Interviewer: Which residue stands out at this site on the YcfA-like protein?

Designer: A proline in a loop, beside strands bearing isoleucines and lysines. The structures and outcomes here are all computed, so nothing said about binding reflects a measurement.

Interviewer: The target is: MGSKYPVLTPEEIIKLLEKFGFEKVSQKGSHVKYKKIGNPSRIVIIPMHKEIAKGTFKSILEQASIKLDDFLAQL

The starting minibinder is: MSIIEELEKLIEELKKEGFDPLAIVVIVLNKFMEYLDSTGKPNKIKKTEKLIDDAYDYFDKNPDISPKDEEFDKIQKKLLKKIKKILNQ

Predicted starting complex, target first:
């Protein structure tokens, strides 16, 4: 019936990632690269295609190593 | 299980879940950088970050590769070989 993953716009996902310390570092084609500075830094690449954005939320959390519950708590 | 075996297993799991090739590479290399930091090898992290940048550039130029393609099987073998090289230097 429902996915655990809410339907969010790319802009909403990006705004939440920024709350976790990620900053935009580059854009190439239809992808945007975000980086959280650290030792080590962590890199997230976000496809801005409409079709890919629908299926990519889980992928973005995996790249960011953010638990779904922690991410949603920032909504 | 060795870190190489863990990363290889992770690649196979992500392929089964239908993650795109670039996402798989980024997830795996982020995990390898965590491993390098946690085992006292932070000097190898910059080489690993470069692999992420190289993958970003490669898949931007080659956007049609599916995780189920033979071409991705070759890419993941090369990736694991590069990870081994970084680990053993």
């Amino acid at each position: 019936m429902g996915s655990k993953y809410p339907v969010l716009t790319p802009e909403e996902i990006i705004k939440l990632l920024e709350k976790f310390g990620f900053e935009k570092v580059s854009q190439k084609g239809s992808h945007v690269k975000y980086k959280k500075i650290g030792n080590p830094s962590r890199i997230v690449i976000i496809p801005m295609h409409k079709e890919i954005a629908k299926g990519t939320f889980k992928s973005i959390l995996e790249q960011a190593s953010i638990k779904l519950d922690d991410f949603l708590a920032q909504l | 299980m060795s870190i190489i075996e863990e990363l290889e297993k992770l690649i196979e799991e992500l392929k089964k879940e239908g993650f795109d090739p670039l996402a798989i590479v980024v997830i795996v290399l982020n995990k390898f950088m965590e491993y390098l930091d946690s085992t006292g090898k932070p000097n190898k992290i910059k080489k690993t970050e470069k692999l992420i940048d190289d993958a970003y550039d490669y898949f931007d130029k080659n956007p049609d590769i599916s995780p189920k393609d033979e071409e991705f099987d070759k890419i993941q073998k090369k990736l694991l070989k590069k990870i081994k090289k970084i680990l053993n230097q």

Each trial alters the parent, the best design so far. What does the binder substitution Asp60Thr do?

Designer: It ranks higher and becomes the parent. On helix 3, aspartate rests against target Lys28. Threonine keeps that contact and adds target His31, perhaps helped by its methyl group.

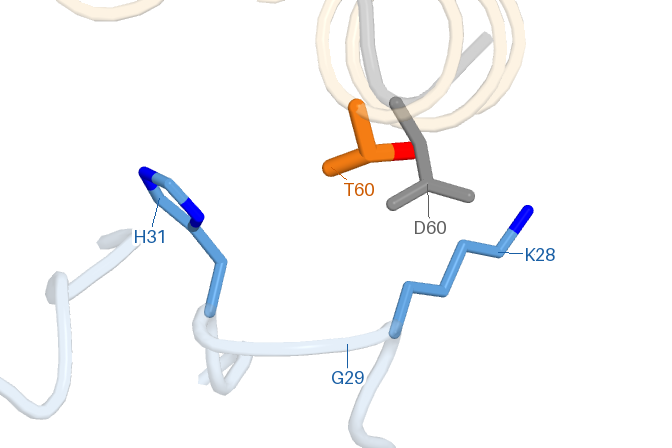
Asp60Thr near target Lys28 and His31, with the old side chain gray, the new one orange and target residues blue. Dashes in these pictures mark polar contacts in a single prediction; the text follows the consensus of the predictions, so the two can differ.

Interviewer: And Val26Thr, on helix 2?

Designer: The ranking is essentially unchanged, so the parent stays. Valine sits against target Ile43, Ile45 and Gln63. Threonine, similarly shaped but more polar, loses Ile45 without evident cost.

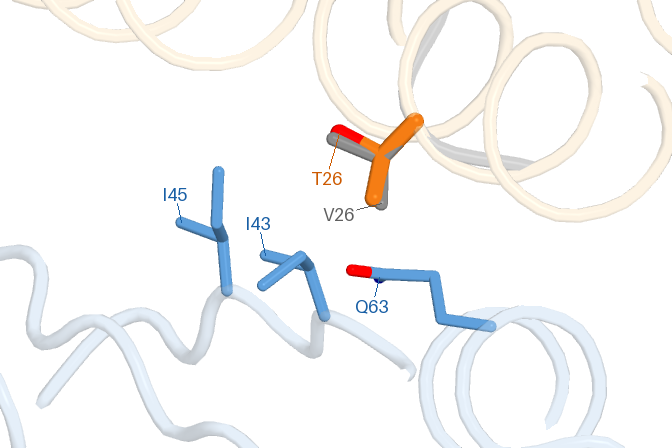
Val26Thr with target Ile43, Ile45 and Gln63.

Interviewer: What about Ala23Arg + Asn30Met + Met33Leu + Asp57Ala?

Designer: It ranks far lower, with no reliable placement on the target. In the parent, binder Asn30 hydrogen-bonds to the backbone of target Ile43 and Gln63, and binder Asp57 pairs with target Lys28. Methionine and alanine cannot reproduce that chemistry, though no single substitution can be blamed.

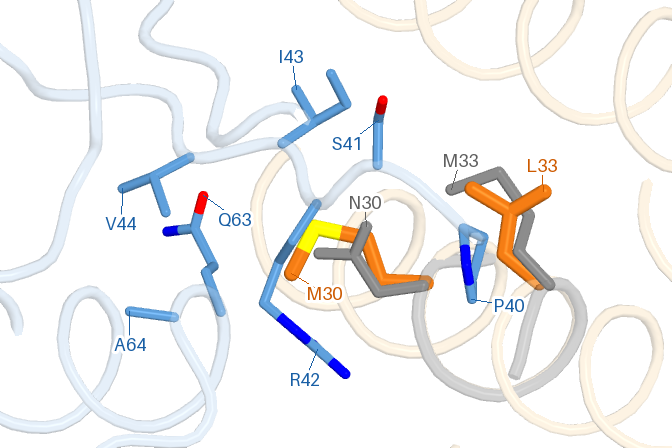
Asn30Met + Met33Leu overlaid on the parent's pose, near target Pro40, Arg42, Ile43 and Gln63.

Interviewer: How does Phe19Trp fare?

Designer: It is predicted to bind much more weakly. Both rings at this loop position lie against the target helix at Lys58, Ser59 and Glu62, but binder Glu17 loses its salt bridge to Lys58. The bulkier indole may disturb the local fit.

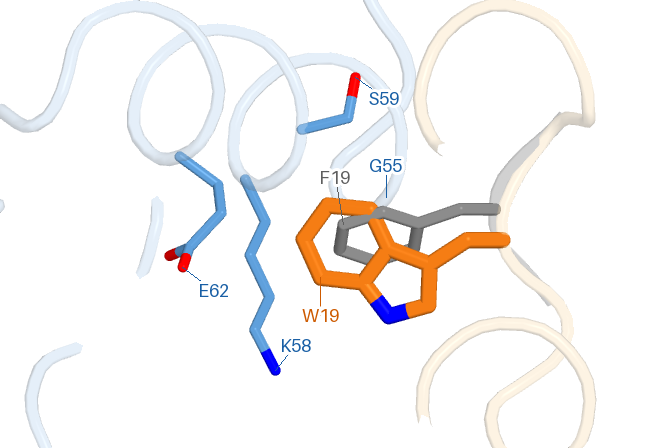
Phe19Trp with target Lys58, Ser59 and Glu62.

Interviewer: Next is Leu22Phe + Asn30Arg + Glu49Gln + Ile52Arg.

Designer: That ranks far lower, and its pose is uncertain. Binder Glu49 gives up the charge that pairs with target Lys35, while arginines replace Asn30 and Ile52, the latter a hydrophobic partner of target Ile43. Added positive charge plausibly suits this basic surface poorly.

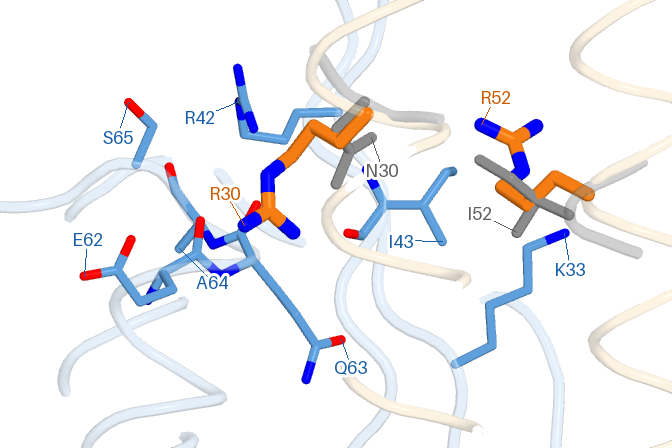
Asn30Arg + Ile52Arg overlaid on the parent's pose, near target Lys33, Arg42, Ile43 and Gln63.

Interviewer: And Phe19Glu + Asp37Lys + Asp53Tyr + Asp57Asn?

Designer: Expected affinity drops sharply, and no dependable complex emerges. The binder gives up its ring at 19 along with Asp53 and Asp57, the partners of target Lys33 and Lys28. Any of these could matter.

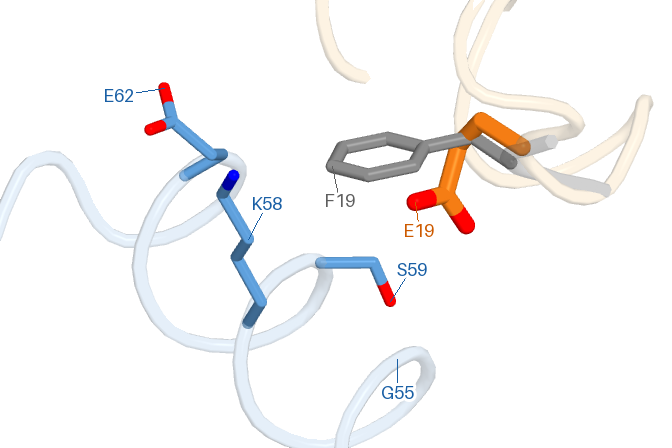
Phe19Glu overlaid on the parent's pose, near target Lys58, Ser59 and Glu62.

Interviewer: What happens with Asp37Phe + Tyr56Val?

Designer: The modelled interaction gets stronger, and both carry forward. Phenylalanine on helix 2 meets target Asn39 and Pro40, as aspartate does, but a ring may suit proline better. Valine on helix 3 retains target Lys28 and Ile45 while giving up tyrosine's backbone hydrogen bonds to Lys28, His31 and Lys33. Neighbouring contacts shift too, with binder Ile52 reaching Ile45 and Leu22 leaving it. The credit belongs to the pair.

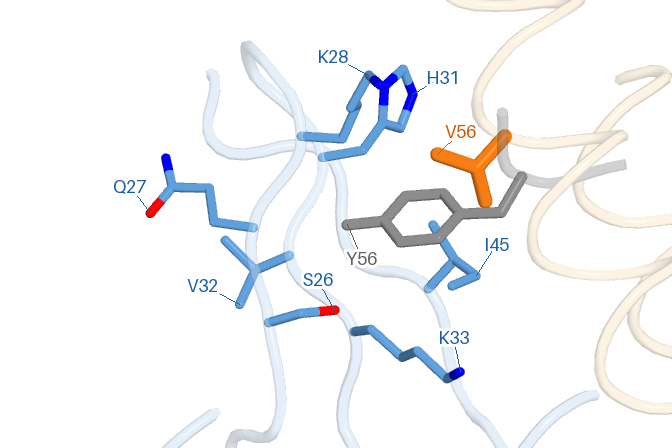
Tyr56Val with target Lys28, His31, Lys33 and Ile45.

Interviewer: Then Phe19Asn + Ala23Leu + Glu34Trp + Phe37Gln?

Designer: This variant ranks far lower. Asparagine only grazes the target helix, and tryptophan touches target Arg42 without glutamate's salt bridge. Leucine reaches target Ser59 and glutamine stays by Pro40, which apparently cannot compensate.

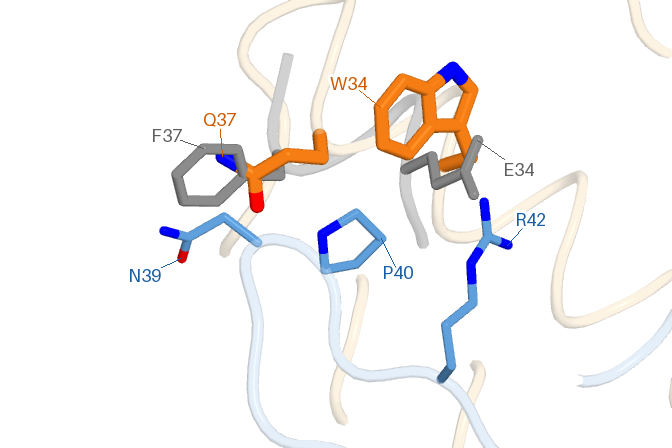
Glu34Trp + Phe37Gln with target Asn39, Pro40 and Arg42.

Interviewer: What of Phe19Glu + Met33Tyr?

Designer: Predicted binding is much weaker. Glutamate trades the ring's broad packing for a hydrogen bond to target Ser59, while tyrosine keeps target Pro40 and adds Ser41. Losing the ring is a likely cause, though it isn't isolated.

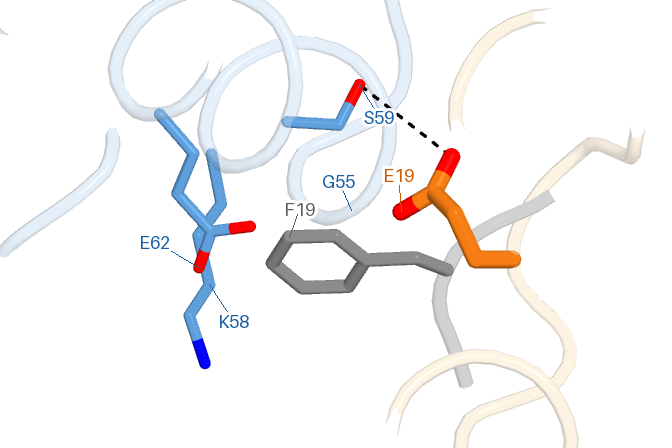
Phe19Glu with target Lys58, Ser59 and Glu62.

Interviewer: And Val26Tyr?

Designer: It ranks far lower, with no trustworthy pose. In this parent, valine nestles against target Ile45 and Gln63, where there is probably too little room for a ring.

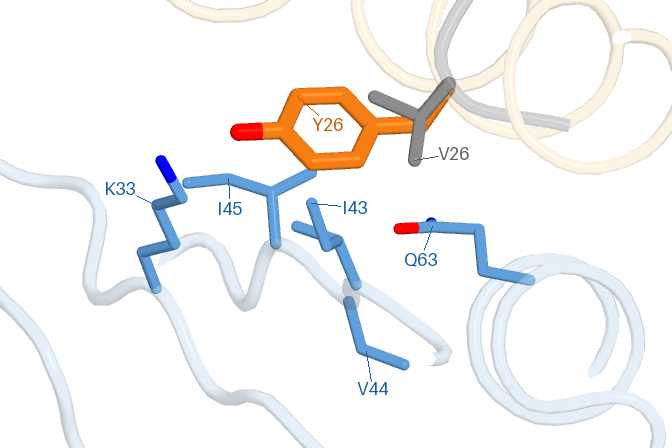
Val26Tyr with target Ile43, Ile45 and Gln63.

Interviewer: How about Val26Ser + Phe37Met + Glu49Asp + Ile52Gln?

Designer: The modelled interaction gets much weaker. Serine hydrogen-bonds to target Gln63 but leaves Ile45, and the shorter aspartate loses the salt bridge to target Lys35. Methionine keeps the loop contacts, while glutamine puts a polar group against both target isoleucines. Poorer hydrophobic cover and charge pairing may both contribute.

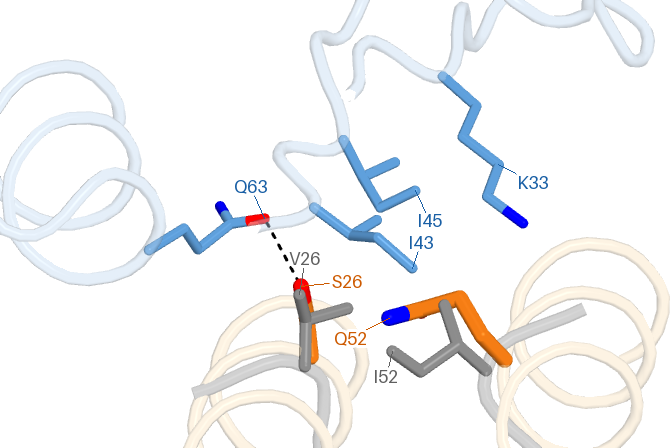
Val26Ser + Ile52Gln with target Lys33, Ile43, Ile45 and Gln63.

Interviewer: What does Phe19Tyr + Leu22Met + Asn30Phe + Phe37Ala give?

Designer: A far lower rank and no credible placement. Phenylalanine cannot make binder Asn30's hydrogen bonds, and alanine offers target Pro40 little surface. The individual effects remain unresolved.

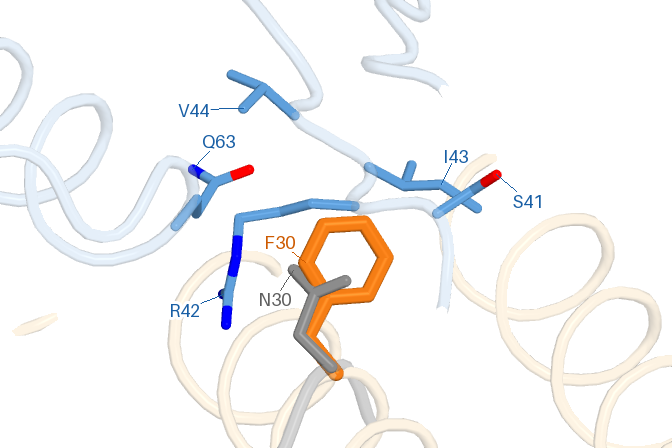
Asn30Phe overlaid on the parent's pose, near target Arg42, Ile43 and Gln63.

Interviewer: And Ile27Gly?

Designer: It is expected to reduce affinity greatly. Isoleucine leans on target Glu62 and Gln63, whereas glycine scarcely reaches Gln63. Glycine may also loosen the binder's helix 2.

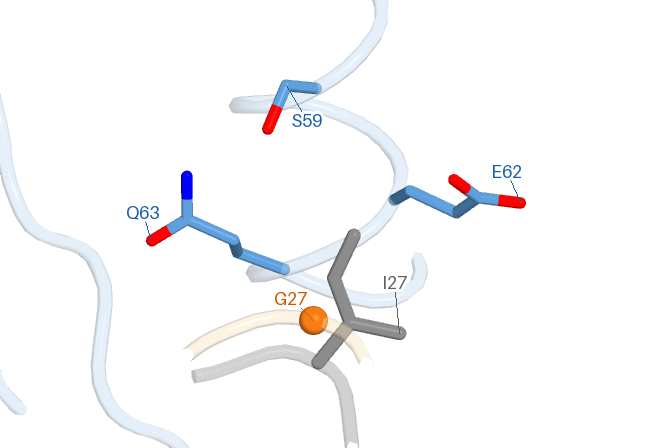
Ile27Gly with target Ser59, Glu62 and Gln63.

Interviewer: What about Ser66Gly?

Designer: The rank holds about level, and the parent is retained. Neither residue in this binder loop makes lasting contact with the target.

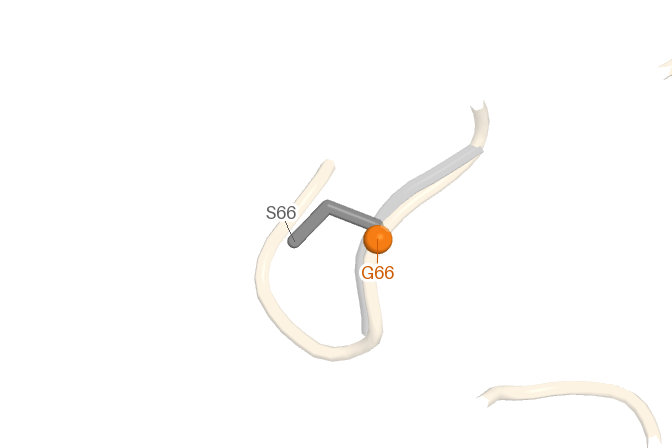
Ser66Gly, with no target residue close enough to draw.

Interviewer: How does Glu17Lys + Phe19Tyr + Leu22Tyr + Val26Thr fare?

Designer: It is predicted to bind more tightly and becomes the parent. On helix 1, binder position 17 switches its salt bridge from target Lys58 to Glu62. Tyr19 preserves phenylalanine's packing and adds a hydrogen bond to Glu62. On helix 2, Tyr22 keeps target His31 and gains Ile45, while Thr26 adds Ile43, although binder Ile52 loses Ile45. Threonine alone is neutral in an earlier parent, so the other three may matter more.

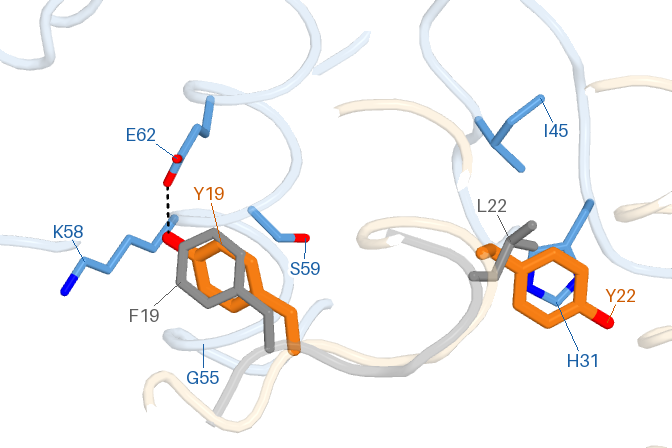
Phe19Tyr + Leu22Tyr with target His31, Ile45, Lys58, Ser59 and Glu62.

Interviewer: And the reversal, Thr26Val?

Designer: It ranks about the same, so threonine stays. Valine keeps target Ile43 and Gln63 but loses Ile45, and binder Thr60 regains target His31. Shape seems more important here than the hydroxyl.

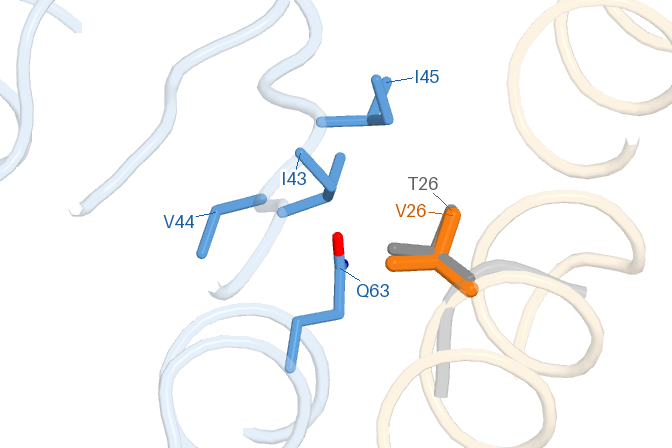
Thr26Val with target Ile43, Ile45 and Gln63.

Interviewer: Which design is best overall?

Designer: The one carrying Glu17Lys + Phe19Tyr + Leu22Tyr + Val26Thr + Asp37Phe + Tyr56Val + Asp60Thr. It ranks far higher than the start, with a confidently predicted interface.

Its sequence is: MSIIEELEKLIEELKKKGYDPYAIVTIVLNKFMEYLFSTGKPNKIKKTEKLIDDAVDYFTKNPDISPKDEEFDKIQKKLLKKIKKILNQ

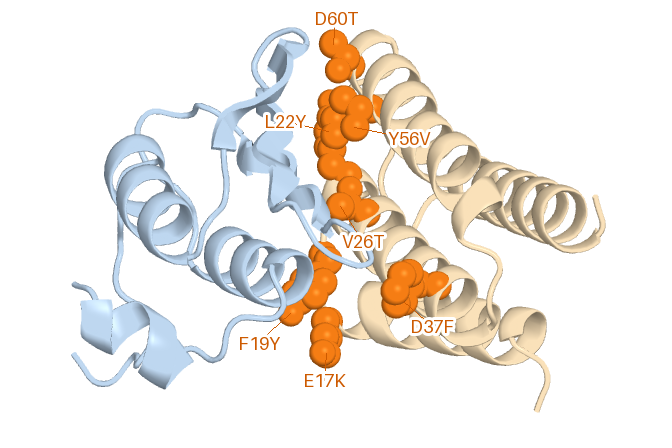
The whole complex, target pale blue and binder pale orange, with side chains that differ from the start as orange spheres.

Interviewer: So what does this target want from a binder?

Designer: Against the target helix, the predictions favor phenylalanine or tyrosine at binder position 19 and isoleucine at 27. Around target Ile43 and Ile45, they favor a small branched residue at 26, either valine or threonine.

The other preferences rest largely on combined substitutions and are less certain. The best design uses Tyr22, Ile52 and Val56 to cover those isoleucines, Asn30 to hydrogen-bond to the target backbone, and Met33 and Phe37 to meet target Pro40. Binder acids at 34, 49, 53 and 57 pair with target Arg42, Lys35, Lys33 and Lys28, while binder Thr60 rests on Lys28 and Lys17 pairs with target Glu62.

The predictions argue against tryptophan at 19, tyrosine at 26 and glycine at 27, and more tentatively against losing the ring at 19, replacing Asn30 or removing the acids facing the target's basic strands.